Minibinder design against a SnoaL-like polyketide cyclase

The target is a SnoaL-like polyketide cyclase from Bacillota.

Target sequence: MNNKEIVTKFIVKGYNDNDYDEVIKLLSKDYYDHSPASARSDEEAIGILKIVENSFPDMKVEVLDLIEEKNKVVGRFKFSATHSKEYMGIKATNKQIQWEAIEIFHISNGKITESWGYWPDTEIRNKLIDIQNRL

Starting binder sequence: QELSEEEYVAGMMSVFVSAYKDWKEEGSDNPKIAKALLEIFRQRQIESGKIDPEKIREIFEEQLRRMDQ

Backbone model:
Amino acid sequence: MNNKEIVTKFIVKGYNDNDYDEVIKLLSKDYYDHSPASARSDEEAIGILKIVENSFPDMKVEVLDLIEEKNKVVGRFKFSATHSKEYMGIKATNKQIQWEAIEIFHISNGKITESWGYWPDTEIRNKLIDIQNRL
Amino acid sequence: QELSEEEYVAGMMSVFVSAYKDWKEEGSDNPKIAKALLEIFRQRQIESGKIDPEKIREIFEEQLRRMDQ
């Protein structure tokens, strides 16, 4: 499996399939997530993915772009979900939402060792507020 | 409209609290994962230096009270 395939499998198994037994095989034990959620192990990363699944049980992800240089992969991803539960203090609106995110991954020996996730959390929350105000 | 740093921190902590409460209600084994990740998130916000640590503590204590409800 090349580095782009590793990242694709991580994203699809992690967000579409919620197949955490497969996901943990793609992470180093000392995996370091530089995003604000800040997982500091493979097990903590699985915990973050479980929280995301709980927040958006029907979430889907599409891989839009992958750029690779040596041991680094940058991905652009599109997420879609139903706002079916309270999120960031906003009561469920049951409306569809979508956003894009960018992540940088470092890979070593067939495993993801570090990542930087750039999710548009403010934009997501503002979309939910706008939807809520219109109901 | 732009979230303040404090609003962002409270919002993100509420995501962990919501997961804790849902998993506890469902009888899942995962509530302690949510609690551990909430504490990690709190520590990262302190380390970032963007917000007064005392204010982060106040936000965190409010979220802890919600976990018991």

All structures and binding outcomes described here are computed predictions, with no experimental measurements behind them.

1. The first candidate makes the substitution R44→E in the binder's second helix. The arginine hydrogen-bonds to target S38 and lies against S38 and R40, close to the latter's positive charge. The change is expected to hurt binding badly. The glutamate keeps a hydrogen bond to target S38 and forms a salt bridge with R40, so these apparently favorable contacts do not explain the loss.

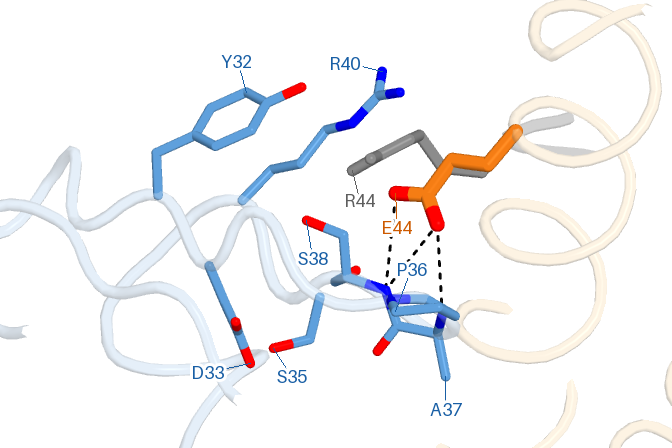
Binder R44→E beside target residues including Y32, S38 and R40, with the old side chain gray, the new one orange and the target's residues blue. In every panel, a dashed line is a polar contact in that particular model; the text counts only contacts that most of the models share.

2. Y8→F removes the hydroxyl from a first-helix tyrosine that rests on target M88 and D121 and hydrogen-bonds to D121. Little change in binding is expected, and the starting design stays. The phenylalanine loses the hydrogen bond but touches target P36 as well as M88 and D121, while binder M12 comes off M88. The hydroxyl seems dispensable, or the new packing makes up for it.

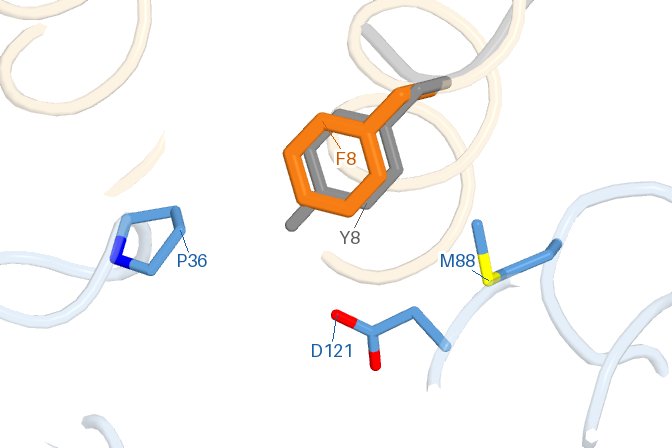
Binder Y8→F with target P36, M88 and D121.

3. This candidate pairs S14→N with W23→F, both in the first helix. S14 only grazes target M88 and G89, whereas W23 lies across K50, I51 and N54. Together they are expected to make little difference, and neither is kept. Binder F23 reaches the same residues as the tryptophan, and N14 touches target M88 and hydrogen-bonds to E86 and the backbone of G89. Both substitutions could be neutral, or their effects could cancel.

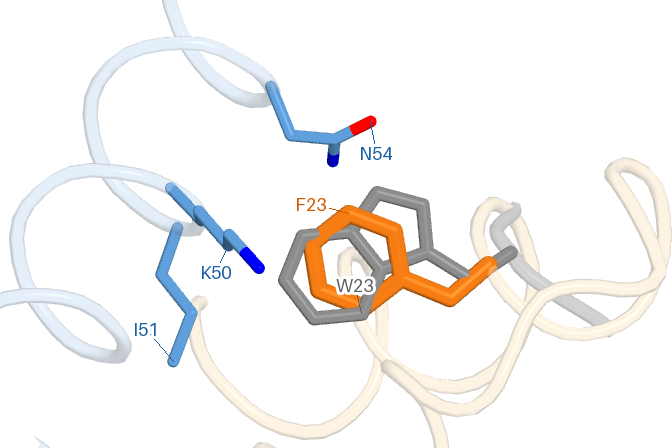
Binder W23→F with target K50, I51 and N54.

4. S18→V in the first helix comes with N30→E in the loop that follows. S18 brushes target N54 and E86, and N30 brushes K50. Predicted binding stays about level, so the pair is not carried forward. Binder V18 settles against target E86 and binder F41 picks up target A37, while the new glutamate finds no lasting partner. The added packing may be too peripheral to matter.

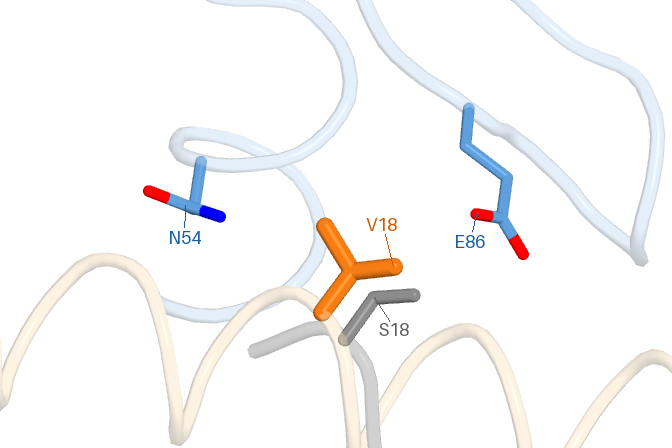
Binder S18→V with target N54 and E86.

5. D22→N neutralizes a first-helix aspartate that forms a salt bridge with target K85 and both touches and hydrogen-bonds to N54. This is expected to hurt. The asparagine preserves the contacts with target N54 but loses the salt bridge. Since the two side chains are close in size and shape, the missing charge is the likely cause.

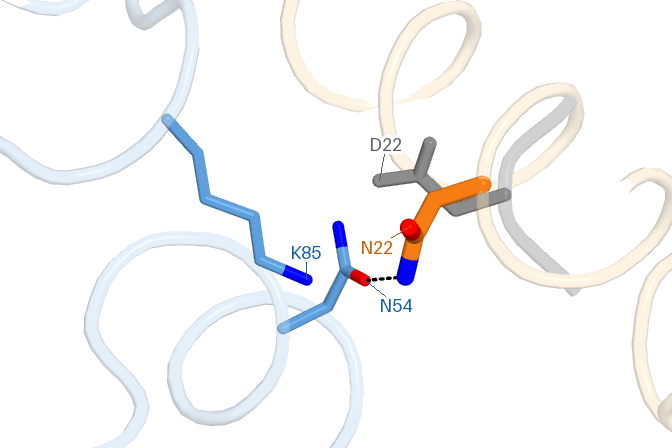
Binder D22→N with target N54 and K85.

6. In the second helix, I40→Y replaces an isoleucine that sits against target E44. The substitution is expected to hurt severely. The candidate cannot be placed on the target with confidence, so its contacts are unknown. One possibility is that the long, rigid tyrosine needs more room than this part of the surface offers.

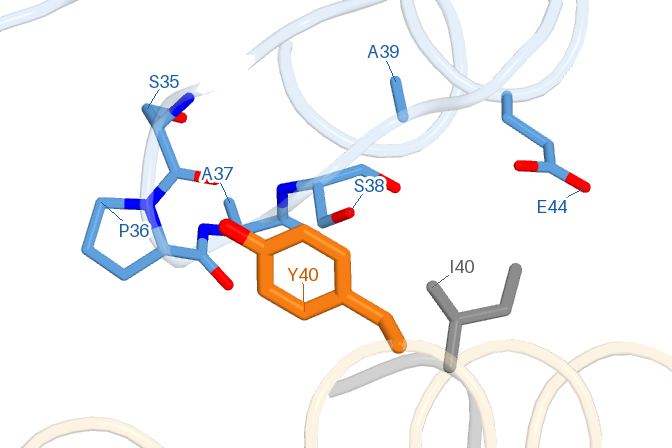
Binder I40→Y, laid onto the earlier design's pose, with target S35 through A39 and E44.

7. Y8→H and N30→L are made together. Binder Y8 contacts target M88 and hydrogen-bonds to D121, while the loop residue N30 hardly reaches target K50. The pair is expected to hurt a great deal, and no reliable bound arrangement emerges. A smaller, more polar ring may fill the tyrosine's place less well than phenylalanine does, but the leucine could also be responsible.

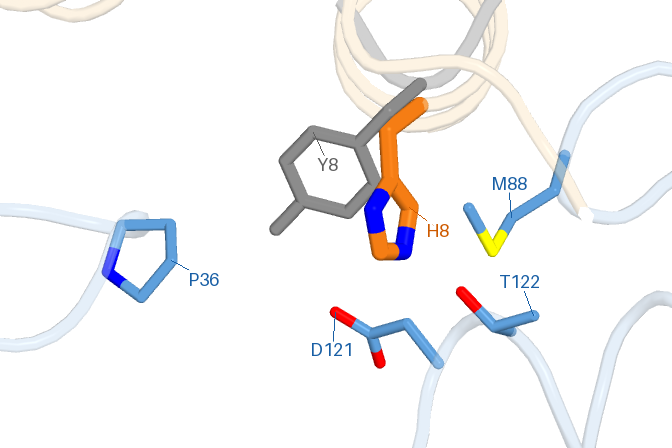
Binder Y8→H with target P36, M88, D121 and T122.

8. A19→Q in the first helix and A34→Y in the second enlarge two alanines near target I51. A19 rests on that isoleucine, and A34 just skims it. A large loss of binding is expected. The binder's placement becomes uncertain, leaving no new contacts to interpret. Small side chains may let the helices approach target I51 closely, though neither substitution can be blamed individually.

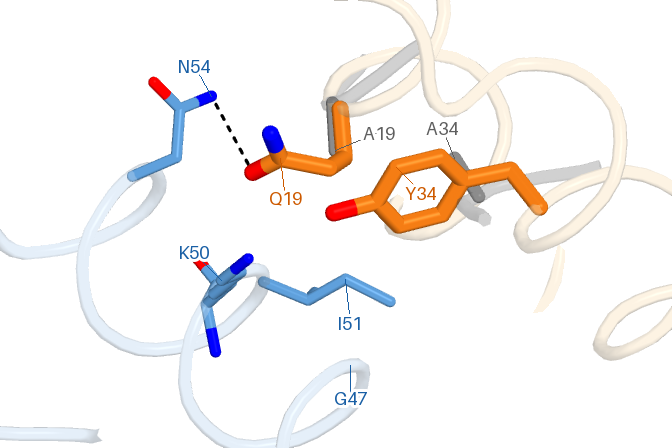
Binder A19→Q and A34→Y with target G47, K50, I51 and N54.

9. I40→V trims a carbon from the binder isoleucine that leans on target E44. It is expected neither to help nor to hurt, and the isoleucine stays. The valine gives up that contact and only grazes target S38. Taken with the tyrosine result, this suggests that avoiding bulk at position 40 matters more than the packing it supplies.

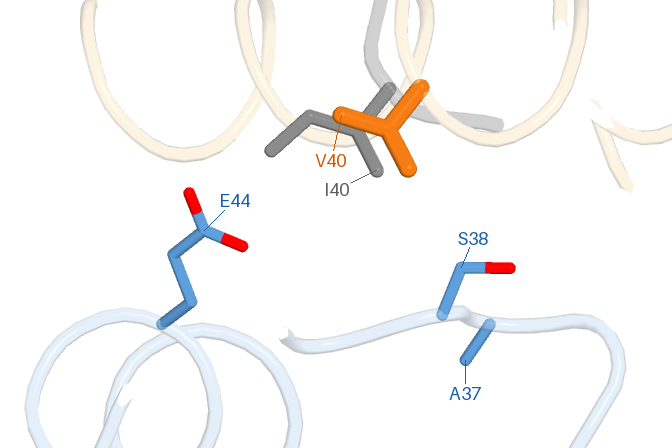
Binder I40→V with target A37, S38 and E44.

10. R44→H puts a shorter, mostly neutral side chain in place of the binder arginine that contacts target S38 and R40. The histidine is expected to hurt binding. It hydrogen-bonds to target S38, R40 and the backbone of P36, so again the contacts give no clear reason. As both replacements relieve the like-charge pairing and still fare worse, arginine's long reach and packing may outweigh any repulsion.

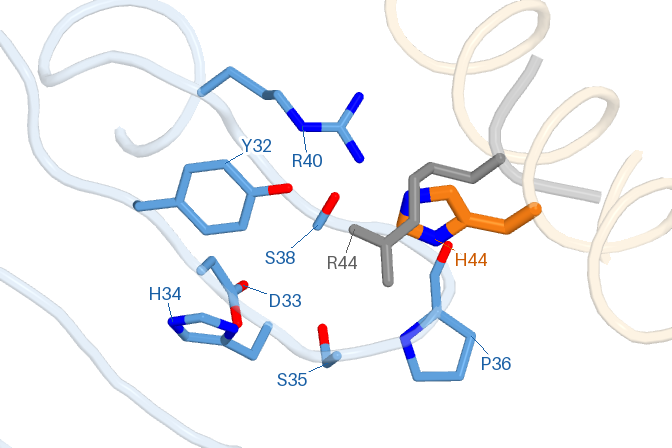
Binder R44→H with target residues including P36, S38 and R40.

11. G11→L adds a side chain in the first helix, where the glycine makes only faint contact with target M88. This substitution is expected to help, and the candidate becomes the best design so far. The leucine nestles against target M88 and R125, although binder L3 loses target T122 and binder V15 loses M88. It probably fills open space beside the methionine and the nonpolar stretch of the arginine, and replacing glycine may also steady the helix.

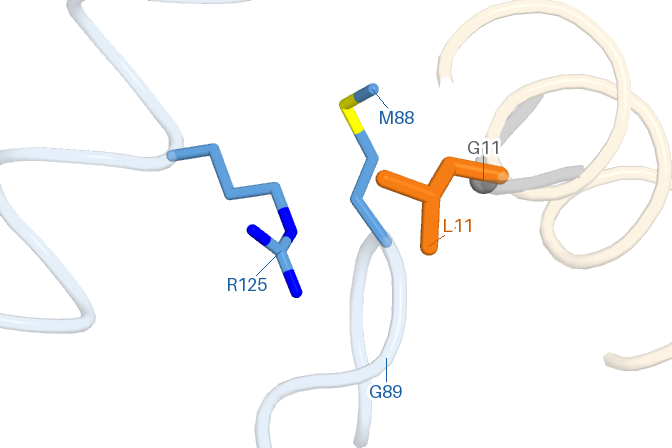
Binder G11→L with target M88, G89 and R125.

12. With L11 in place, D22→E lengthens the binder's acidic side chain that engages target N54 and K85. The extra carbon is expected to hurt sharply. The salt bridge to K85 survives, but the hydrogen bond and packing with N54 disappear. New contacts from binder N30 to target K50 and from binder F41 to target A37 do not compensate. Alongside D22→N, this suggests that the position needs both aspartate's charge and its short reach.

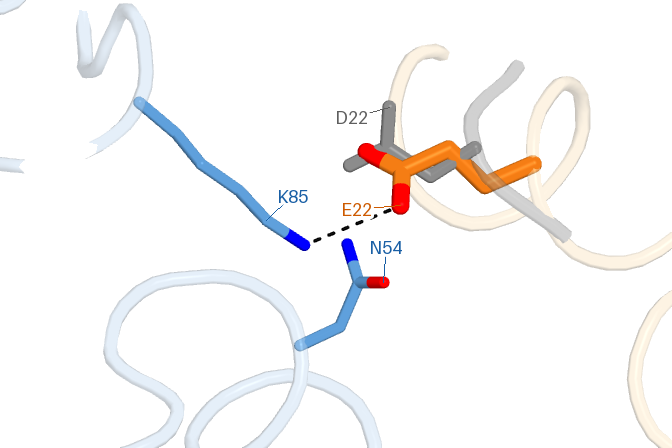
Binder D22→E with target N54 and K85.

13. Q1→K and N30→D alter the binder's N-terminus and the loop after its first helix. Q1 makes a backbone hydrogen bond to target N126, and N30 lightly touches target K50. The combination is expected to help, and both substitutions join L11 in the best design so far. Binder K1 keeps the backbone bond and D30 has no stable target contact, but its neighbor D29 now lies against target K50 and forms a salt bridge with it. A more acidic loop may favor that lysine, although the two substitutions are not tested separately.

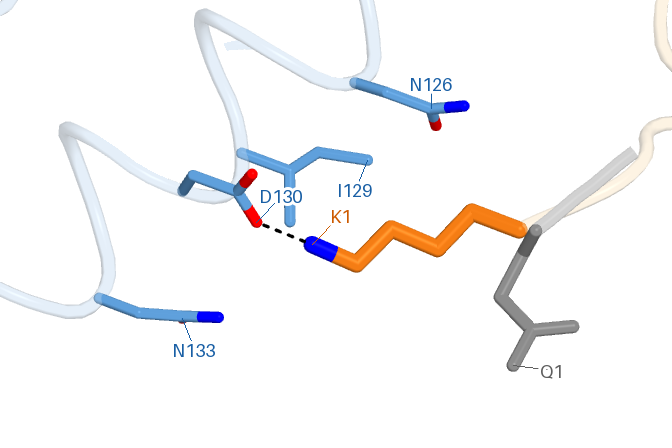
Binder Q1→K with target N126, I129, D130 and N133.

14. F16→I swaps out a first-helix aromatic ring that covers target I48 and I51. Relative to the best design so far, it is expected to hurt. The new isoleucine reaches only I51, and binder D29 loses its packing against target K50. Binder V15 regains target M88 and binder R44 adds a hydrogen bond to the S38 backbone, but the shorter side chain probably leaves too much of the hydrophobic patch uncovered.

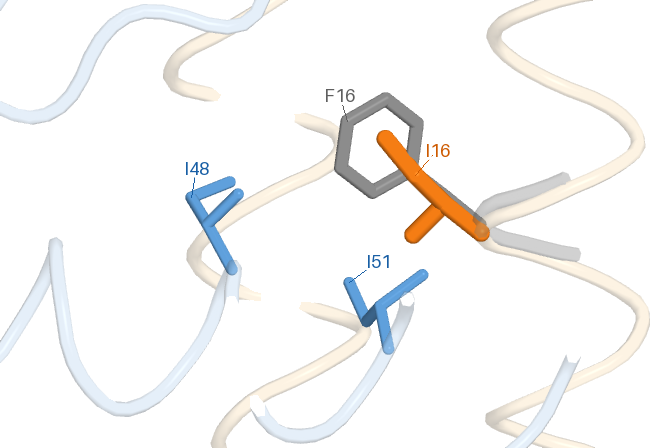
Binder F16→I with target I48 and I51.

15. This candidate combines Y8→W with S18→V. In the best design so far, Y8 touches and hydrogen-bonds to target D121, and S18 skims target N54. These changes are expected to hurt greatly. The tryptophan contacts target P36 instead of D121, the valine meets E86, and binder R66 forms a salt bridge with E86. Binder D29 and L37 lose their packing against target K50 and E44, respectively. Since S18→V is tolerated in candidate 4, the bulky tryptophan is the likelier cause, though that comparison involves a different background.

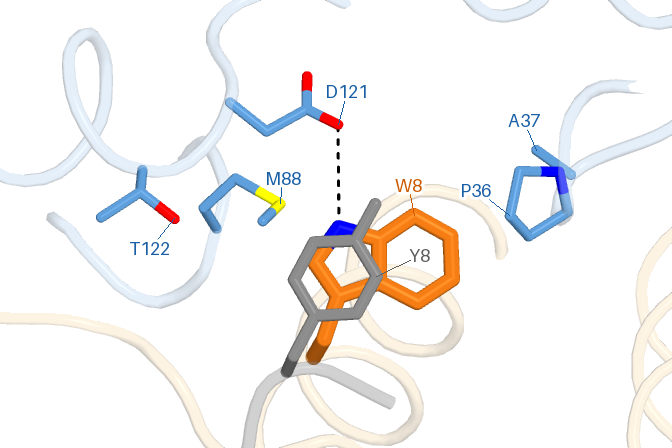
Binder Y8→W with target P36, A37, M88, D121 and T122.

16. K1→W and L11→F introduce two aromatic residues. Binder K1 bonds through its backbone to target N126, and L11 sits against target M88 and R125. The expected effect is to hurt binding heavily. The phenylalanine keeps the leucine's partners, but the tryptophan loses the N126 bond and only brushes T122. Binder D29 lets go of target K50, while binder R44 shifts its S38 hydrogen bond to the backbone and gains a salt bridge with target E44. The losses at N126 and K50 may explain the drop, but each substitution's share is unknown.

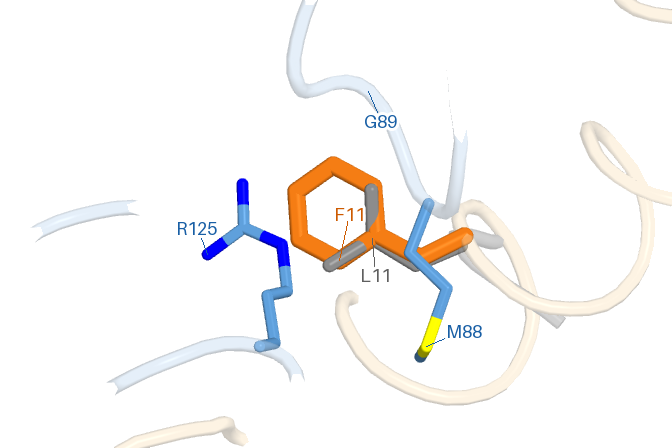
Binder L11→F with target M88, G89 and R125.

17. W23→F is now made alone. Here the tryptophan spans target K50, I51 and N54 and also hydrogen-bonds to N54. The smaller ring is expected to hurt. It keeps the same neighbors but cannot donate the hydrogen bond, a plausible reason for the loss, and binder D30 takes over target K50 from D29. The neutral result in candidate 3 may reflect compensation by S14→N, or the absence of this hydrogen bond in the starting design.

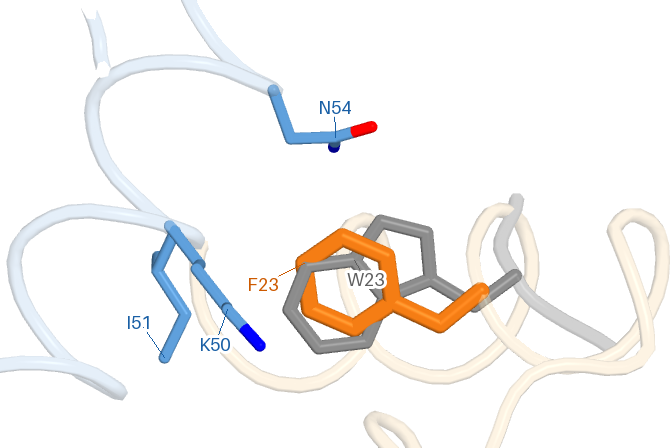
Binder W23→F with target K50, I51 and N54.

18. F41→L replaces a second-helix phenylalanine that rests on target P36. It is expected to hurt by a wide margin. The leucine makes only glancing contact with target P36 and A37. Elsewhere, binder K1 loses its bond to target N126, and binder D29 leaves target K50, which pairs with D30 instead. Aromatic faces often fit well against proline rings, and losing that fit may loosen the wider interface.

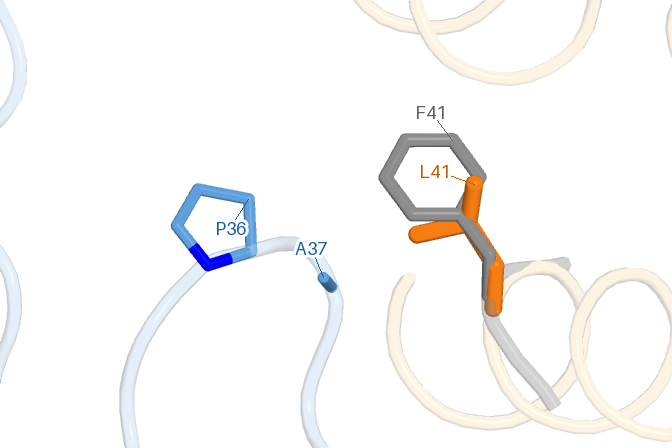
Binder F41→L with target P36 and A37.

The best design overall is candidate 13, which carries Q1→K, G11→L and N30→D. It is predicted to bind far better than the starting design, and its interface is modelled with confidence.

Final binder sequence: KELSEEEYVALMMSVFVSAYKDWKEEGSDDPKIAKALLEIFRQRQIESGKIDPEKIREIFEEQLRRMDQ

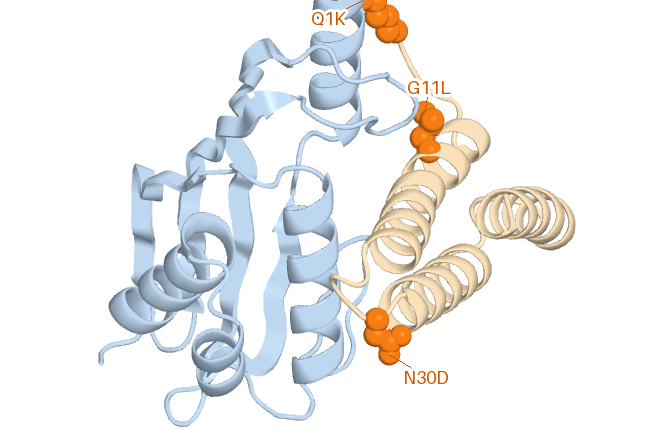
The whole final complex, with the target pale blue, the binder pale orange and the side chains that differ from the start as orange spheres.

The predictions favor a binder that covers this target's nonpolar patches with well-fitted side chains: leucine at 11 against target M88 and R125, phenylalanine at 16 across I48 and I51, tryptophan at 23 along K50, I51 and N54, and phenylalanine at 41 on P36. At binder position 8, tyrosine or phenylalanine suits the surface around target D121.

Among polar residues, they favor aspartate at 22, which engages both target N54 and K85, and arginine at 44 beside target S38, despite the nearby R40. Lysine at 1 and aspartate at 30 are favored as a pair, with binder D29 supplying the salt bridge to target K50.

They disfavor shrinking the rings at binder positions 16, 23 and 41, neutralizing or lengthening D22, replacing R44 with glutamate or histidine, and putting tyrosine at 40, where isoleucine or valine fits. Paired substitutions also argue, less directly, against histidine or tryptophan at 8, enlarging both alanines at 19 and 34, and placing aromatic residues at both 1 and 11.